# Fitting a minibinder to a Budvicia aquatica competence protein

How do you cover a surface where greasy side chains sit right beside charges and exposed backbone? Burying the grease is favorable, but any polar group buried with it loses water and needs a new partner. That was the problem posed by this site on a competence protein from Budvicia aquatica.

The target sequence, which may be one domain of the protein: MRMLKVFIAYDVNDKIISAKQHQSNSQQSYFCLSCDSPLIWRNNALNEPWFSHELSGAPIEQLRGCTYYDPEVKSNERLAKLRNMAQTLAPVVSTRQWHCSWCGQTHTGVKHCPQCHTDIYCQPIQSDA

The starting minibinder, 66 residues long: SKKYLMDLAKEEFEKQKDSLRDQAREVLKSMEKYGGLTDSEIDILADKMIDIMEIQFIKKIKKLLN

The two are predicted to dock like this:
Amino acid sequence: MRMLKVFIAYDVNDKIISAKQHQSNSQQSYFCLSCDSPLIWRNNALNEPWFSHELSGAPIEQLRGCTYYDPEVKSNERLAKLRNMAQTLAPVVSTRQWHCSWCGQTHTGVKHCPQCHTDIYCQPIQSDA
Amino acid sequence: SKKYLMDLAKEEFEKQKDSLRDQAREVLKSMEKYGGLTDSEIDILADKMIDIMEIQFIKKIKKLLN
């Protein structure tokens, strides 16, 4: 199981800390901002520290749902979170026609220019039937 | 400083966005609710989903910084 290196965490006092702000004390406990799992402070010979997920310190499904879980692997736990979010999105599909004032293109559907990738220049065309 | 920690957090989330967006697009395409959408409409919704995740991540950091 692969977890990305972490450079920002919180401690037992709910204080945000970077890996570079760590004081050399092996008694300090750190937690992941994404999944709340325990982290281990690590350093290398070049003094480039990071936090590592303690794999035995959390349920595997909690680690697999973390945003630091290997981005190259499809995680069923991440997909489930995305599916739940997608289920609660407001209906955004519209049959209305839009004119993008930036690129001049016309499209039907949502207020979002498919060429400019933004909604701020979209103006409705069919305000009257 | 608070700005340093916030910038670091945004940078860390940015590294994850492309993979999350690809997975969000895949989820949306698989759902019956969104079966009539164009690829560009799917892209808009995927971007919104990732923006929501980023806002939630940053909101937690702001809460802990105070």
């Amino acid at each position: 199981m692969r977890m990305l290196k972490v450079f920002i965490a919180y401690d037992v006092n709910d204080k945000i800390i970077s890996a570079k702000q760590h004081q050399s004390n092996s008694q300090q406990s750190y937690f992941c901002l994404s999944c709340d799992s325990p982290l281990i402070w690590r350093n290398n010979a070049l003094n480039e520290p990071w936090f590592s997920h303690e794999l035995s310190g959390a349920p595997i499904e909690q680690l697999r749902g973390c945003t630091y879980y290997d981005p190259e692997v499809k995680s069923n736990e991440r997909l489930a979170k995305l599916r739940n979010m997608a289920q609660t999105l407001a209906p955004v599909v519209s049959t209305r026609q839009w004119h993008c004032s930036w690129c001049g293109q016309t499209h039907t559907g949502v207020k979002h220019c498919p060429q400019c990738h933004t909604d701020i220049y979209c103006q409705p065309i069919q305000s009257d039937a | 400083s608070k700005k340093y920690l916030m910038d670091l957090a945004k940078e860390e989330f940015e590294k994850q966005k492309d993979s999350l967006r690809d997975q969000a697009r895949e989820v949306l395409k698989s759902m019956e609710k969104y079966g009539g959408l164009t690829d560009s409409e799917i892209d808009i919704l995927a971007d919104k989903m990732i923006d929501i995740m980023e806002i939630q991540f940053i909101k937690k950091i702001k809460k802990l910084l105070n």

Everything here was computed rather than measured, with each verdict on binding drawn from the interface of a predicted structure.

The binder had two helices joined by a loop. Its first helix ran from target F7 and Y68 to target L79 and R83, and its loop met target A86 and Q87. The second helix returned past target M85 to target L33 and I16. Each mutant was built on the current lead, initially this design, and compared with it.

## 1. K33Q+I44F+L65I

K33Q+I44F+L65I was expected to lower affinity for the target. In the binder's loop, K33 had hydrogen-bonded to the backbone of target Q87, which glutamine only grazed. On the second helix, phenylalanine lost the hold of I44 on target V110 and H112, while I65 still met target I16. Either loss could have mattered, and the starting design stayed.

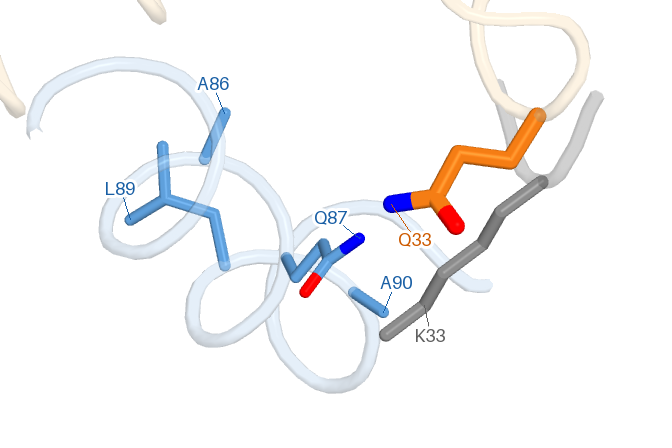
K33Q near target A86, Q87, L89 and A90, with the old side chain gray, the new one orange and target residues blue. In every panel, a dashed line is a polar contact in that particular model; a bond that most other predictions lack is treated as absent in the text.

## 2. L20H+Q23L+L64K

We assessed L20H+Q23L+L64K, and the binder was predicted to outperform the current lead. On the first helix, L20 had hardly reached the target, whereas histidine rested against target T67 and hydrogen-bonded to target R78. Position 23 traded target L79 for K74 and L82.

Near the binder's end, K64 kept leucine's contacts with target Y10, D14 and I16, adding L33 and a salt bridge to D14. Lysine plausibly suited this spot because it carries a charge on a greasy stem. The three shared the credit and were carried forward.

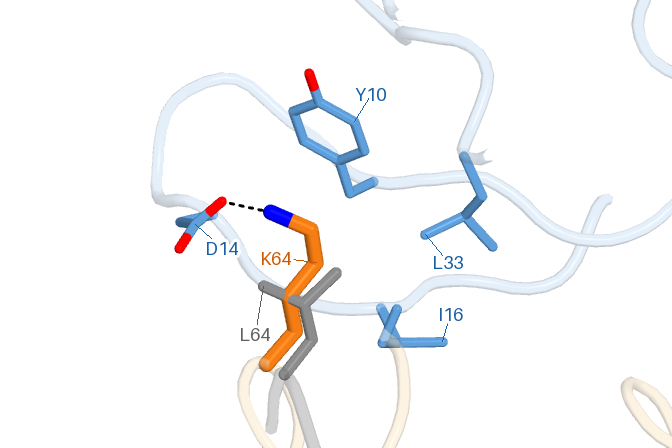
L64K among target Y10, D14, I16 and L33.

## 3. Q16I

When we introduced Q16I, we saw steady predicted binding. Glutamine on the first helix had lain against target T67 and Y68, and isoleucine did likewise while also reaching target L4. Binder Y4 and L5 lost target S18, however, so gains and losses may have cancelled. The current lead kept glutamine.

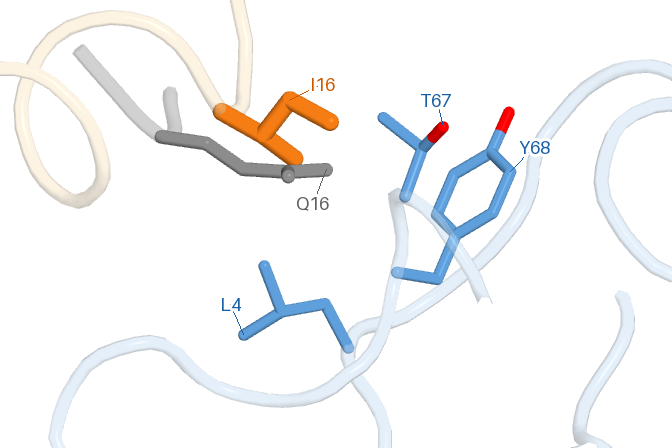
Q16I beside target L4, T67 and Y68.

## 4. A24R

A24R was expected to weaken binding. The first-helix alanine had only brushed target L82. Arginine made fuller contact, but the binder shifted, and its V27 lost target L79. Perhaps there was too little room for so long a side chain. Alanine stayed.

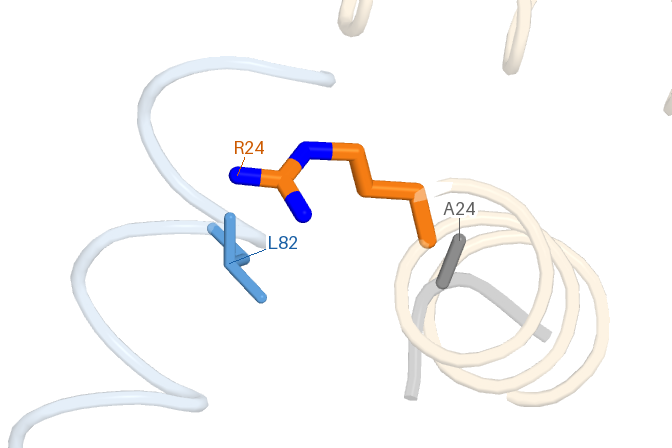
A24R next to target L82.

## 5. E12M+L23K+F57E

With E12M+L23K+F57E, the binder fell far short of the current lead in the prediction. Binder E12 had hydrogen-bonded to target Y68 and the backbone of target F7 and I8, a role methionine cannot fill. Binder L23 had lain against target K74 and L82, and F57 had skimmed target L33 and Y68.

The binder adopted a different pose, in which none of the new residues held a lasting contact. With blame impossible to divide, all three were dropped.

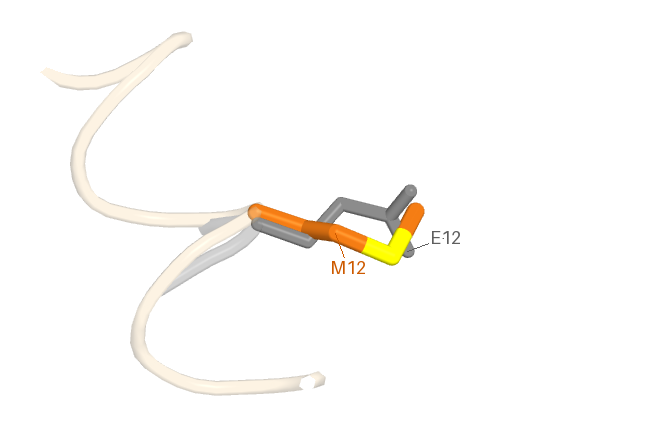
E12M, with the old binder laid onto the new pose and no target residue near enough to draw.

## 6. A9V+K15F+S19R

Introducing A9V+K15F+S19R gave looser predicted binding. Yet each of these first-helix substitutions added contact. V9 and F15 settled against target I8 and F7, respectively, which their predecessors had scarcely met. R19 kept serine's contact with target P71, reached target L4 and formed a salt bridge with target D70.

Elsewhere, the same helix lost contacts with target S18 and L79. The added bulk may have unseated it, and the mutant was set aside.

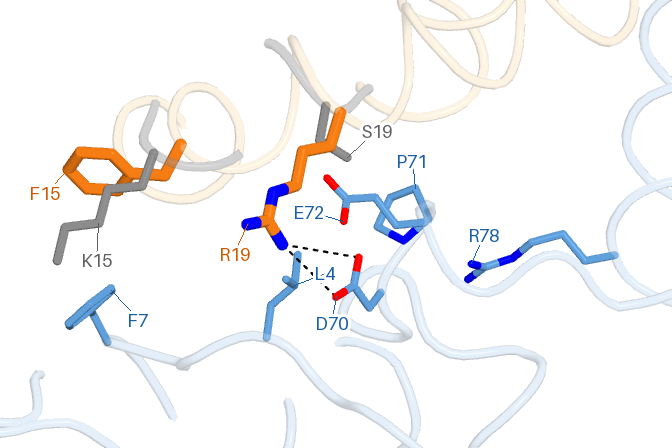
S19R and K15F, with target L4, F7, D70, P71, E72 and R78.

## 7. K29L+L45N

K29L+L45N was expected to raise affinity. Binder position 29 had no lasting target contact before or after. On the second helix, L45 had leaned on target V93, while asparagine lay against target V92 and hydrogen-bonded to its backbone. The binder's loop also gained backbone hydrogen bonds to target K111.

An amide suits exposed backbone, making N45 the likelier contributor, though it was never tested alone. Both substitutions entered the current lead.

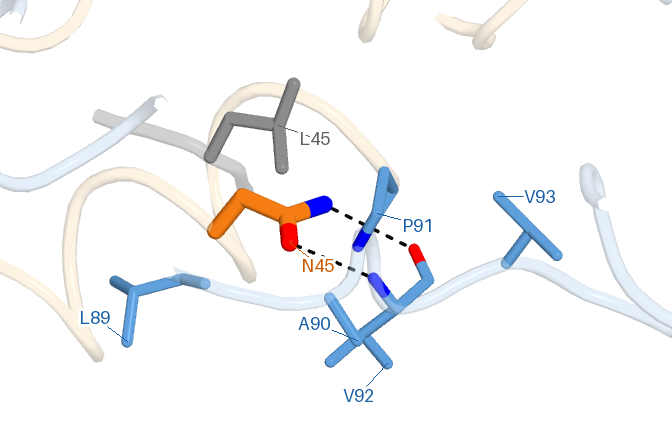
L45N along target L89, A90, P91, V92 and V93.

## 8. Q16Y+E26P

We assessed Q16Y+E26P, and the modelled binder underperformed the current lead. Tyrosine improved on glutamine's light touch, meeting target L4, T67 and Y68 and hydrogen-bonding to the backbone of target K5. Proline, however, removed the salt bridge from binder E26 to target K74. It also lacks the backbone NH that a helix needs, so it was the more natural suspect. Neither was kept.

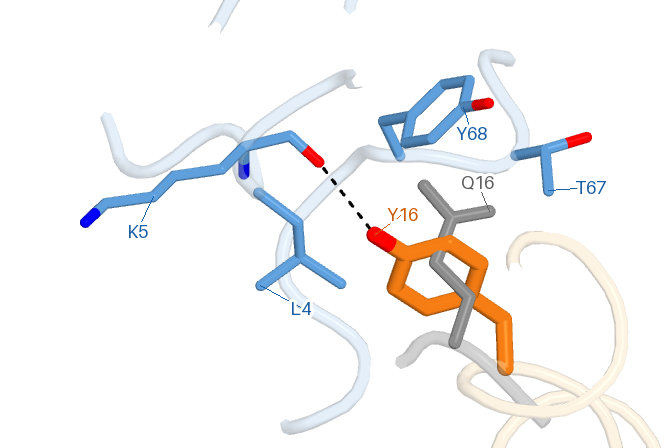
Q16Y near target L4, K5, T67 and Y68.

## 9. E12N

When we introduced E12N, predicted binding became much looser. Asparagine preserved the hydrogen bond to target Y68 but lost glutamate's bonds to the backbone of target F7 and I8. This single substitution suggested that polarity was not enough: binder position 12 seemed to need glutamate's reach, its charge or both. E12 stayed.

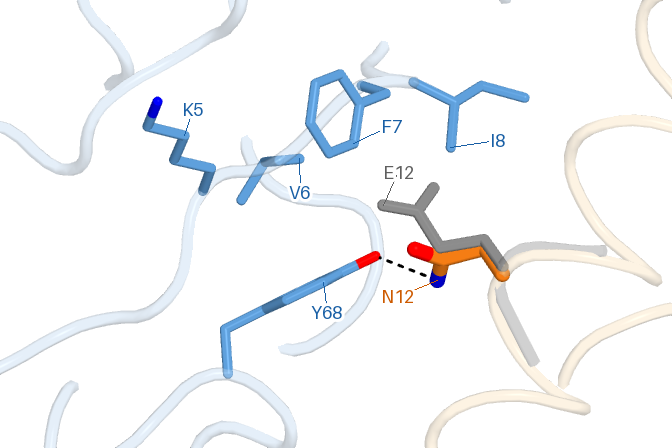
E12N beside target K5, V6, F7, I8 and Y68.

## 10. I61V

I61V was expected to strengthen binding. Valine, one carbon smaller, touched the same target residues from the second helix, I16 and L33. Binder L8 and E12 gained packing against target I8, and N45 against target P91, although hydrogen bonds to target S18 and I8 disappeared. The smaller residue may have let the helices settle, but the contacts offered no clear explanation. V61 was carried forward.

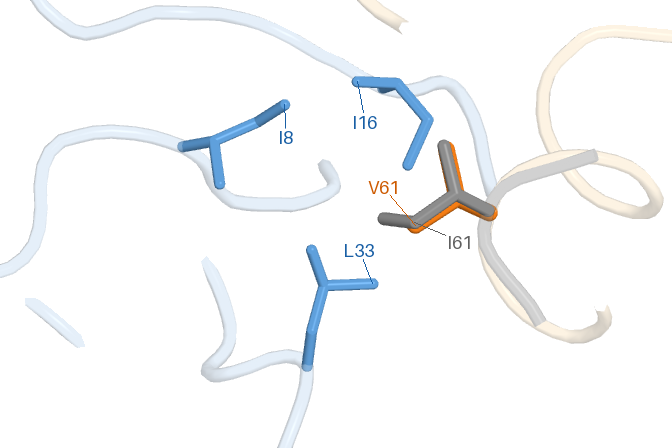
I61V with target I8, I16 and L33.

## 11. L23Q+N45L+K64L

With L23Q+N45L+K64L, the binder was predicted to perform far below the current lead. These substitutions restored three starting residues. Glutamine made only glancing contacts where L23 had nestled among target K74, R78, L79 and L82. L45 met target L89 and V93 but gave up the bond to the V92 backbone, and L64 lost the salt bridge to target D14. That supported keeping the earlier choices as a group, without ranking them.

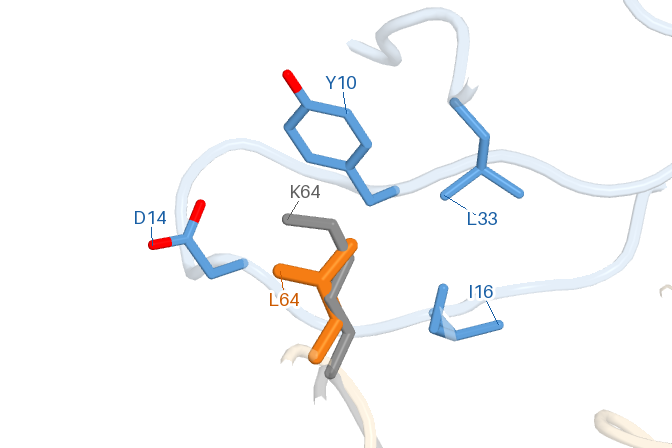
K64L among target Y10, D14, I16 and L33.

## 12. L5F+V27T+K64T

Introducing L5F+V27T+K64T loosened predicted binding sharply. Binder F5 extended leucine's contact with target I16 to I17 and S18. But T27 lost target L79, placing a hydroxyl where valine had offered a methyl, and T64 lost target L33 and the salt bridge to D14. Those losses plausibly outweighed the larger ring's contribution, and the current lead stood.

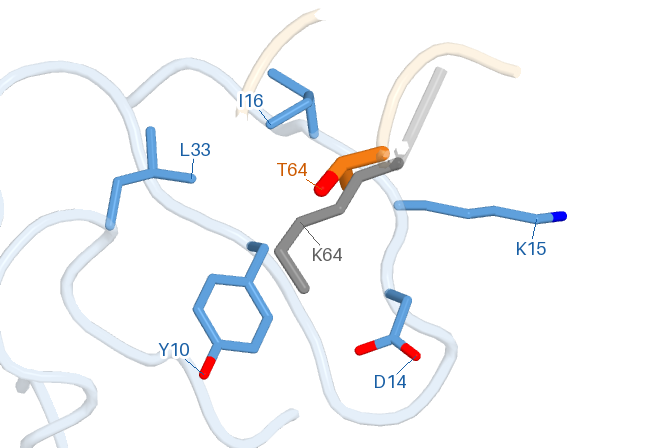
K64T near target Y10, D14, K15, I16 and L33.

## 13. Y4K+L8M

Y4K+L8M was expected to lower affinity greatly. At the start of the first helix, Y4 had brushed target S18, K20 and Q21, and lysine held none of them. M8 retained target S18 but lost leucine's contact with target I8. Such modest changes did not readily explain so large a drop. Both were discarded.

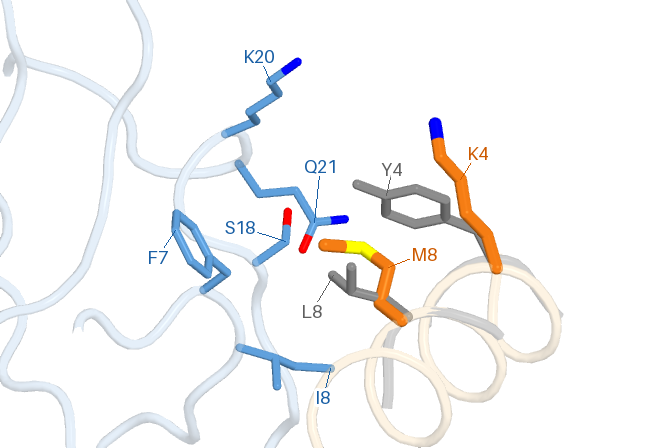
L8M and Y4K, with target F7, I8, S18, K20 and Q21.

## 14. E12K+Q16E+M49K

We assessed E12K+Q16E+M49K, and the prediction put it far behind the current lead. It could not be placed reliably on the target, so its contacts were unknown. Binder E12 had bonded to target F7 and Y68, Q16 to target T67, and M49 had covered target L82, M85 and A86. Reversing the charge at 12 and putting a charge against that greasy patch were both plausible causes. Nothing was retained.

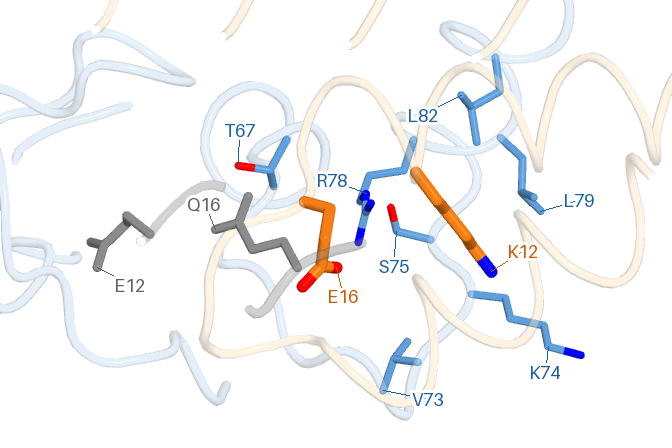
E12K and Q16E, with the mutant laid onto the earlier design's pose near target T67, V73, K74, S75, R78, L79 and L82.

## 15. L5I+S30I

When we introduced L5I+S30I, we saw looser predicted binding. Binder I5 met target I16 just as leucine had. At the other end of the helix, isoleucine could not replace the hydrogen bond from S30 to target R83. Binder H20 also lost its bond to target R78, and L8 slipped off target I8 and S18. These losses may have explained the decline, and the pair was dropped.

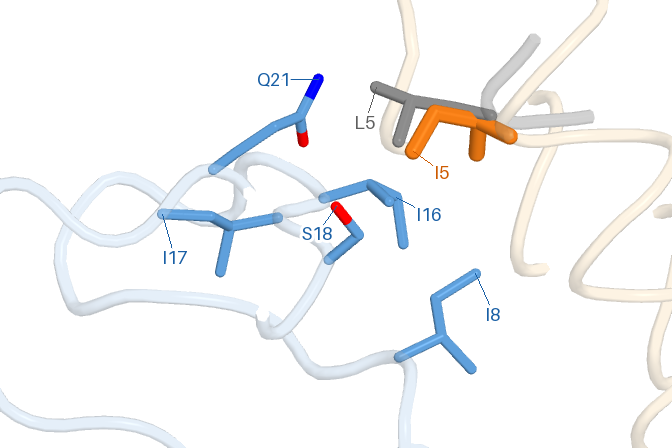
L5I beside target I8, I16, I17, S18 and Q21.

## 16. Q16H+Y34I+L65I

Q16H+Y34I+L65I was expected to reduce affinity steeply. Histidine touched target T67 and Y68 but lacked glutamine's hydrogen bond to T67, while I65 preserved the contact with target I16. In the binder's loop, Y34 had rested against target A86 and P91 and bonded to the A86 backbone. Isoleucine did none of this, and neighboring loop contacts were lost too. The loop was a likely culprit, and the current lead was unchanged.

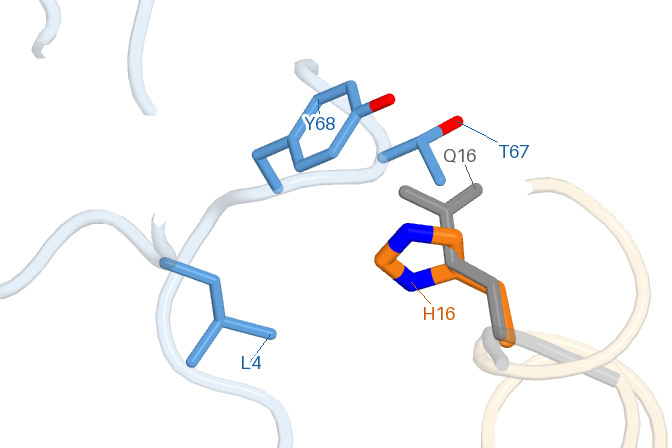
Q16H near target L4, T67 and Y68.

## 17. Y34K

With Y34K alone, the binder was predicted to underperform the current lead. Lysine also failed to hold target A86 and P91, while binder M31 lost target R83 and E32 lost target K111. Since neither a greasy nor a charged replacement preserved these contacts, tyrosine probably helped seat the whole loop. It stayed.

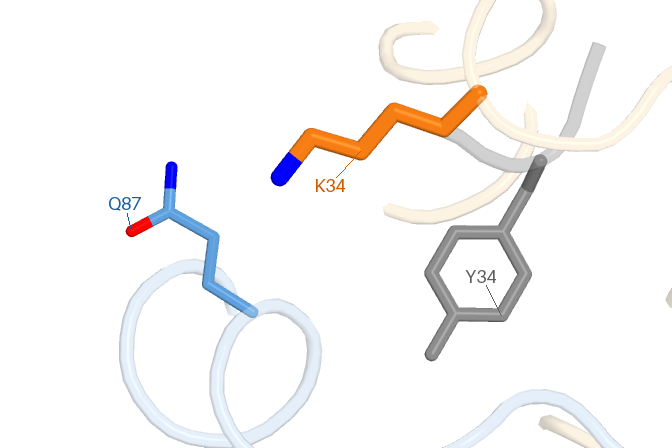
Y34K near target Q87, with the old binder laid onto the new pose.

## What this target wants from a binder

The best design was mutant 10, carrying L20H+Q23L+K29L+L45N+I61V+L64K. It was predicted to bind far better than the starting design, with a confidently modelled interface.

Its sequence: SKKYLMDLAKEEFEKQKDSHRDLAREVLLSMEKYGGLTDSEIDINADKMIDIMEIQFIKKVKKKLN

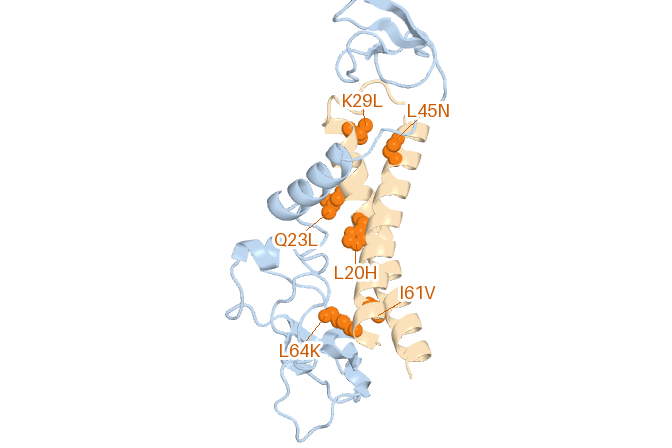
The final complex, with the target pale blue, the binder pale orange and side chains that differ from the start as orange spheres.

Single substitutions gave the clearest lessons. The predictions favored binder E12 against target F7 and Y68, Y34 against target A86 and P91, valine over isoleucine at 61, and alanine over arginine at 24. Binder position 16 tolerated either glutamine or isoleucine.

Combined substitutions gave more tentative support to nonpolar binder L23, V27 and M49 around target L82, surrounded by matched polar pairs. Binder H20 met target R78, E26 met K74, S30 met R83, N45 met the V92 backbone, and K64 met D14.

The predictions argued against shortening E12, replacing Y34, putting proline in the first helix or charging the greasy core. They also discouraged adding bulk merely to gain contact, since a larger side chain often came with a lost hold elsewhere.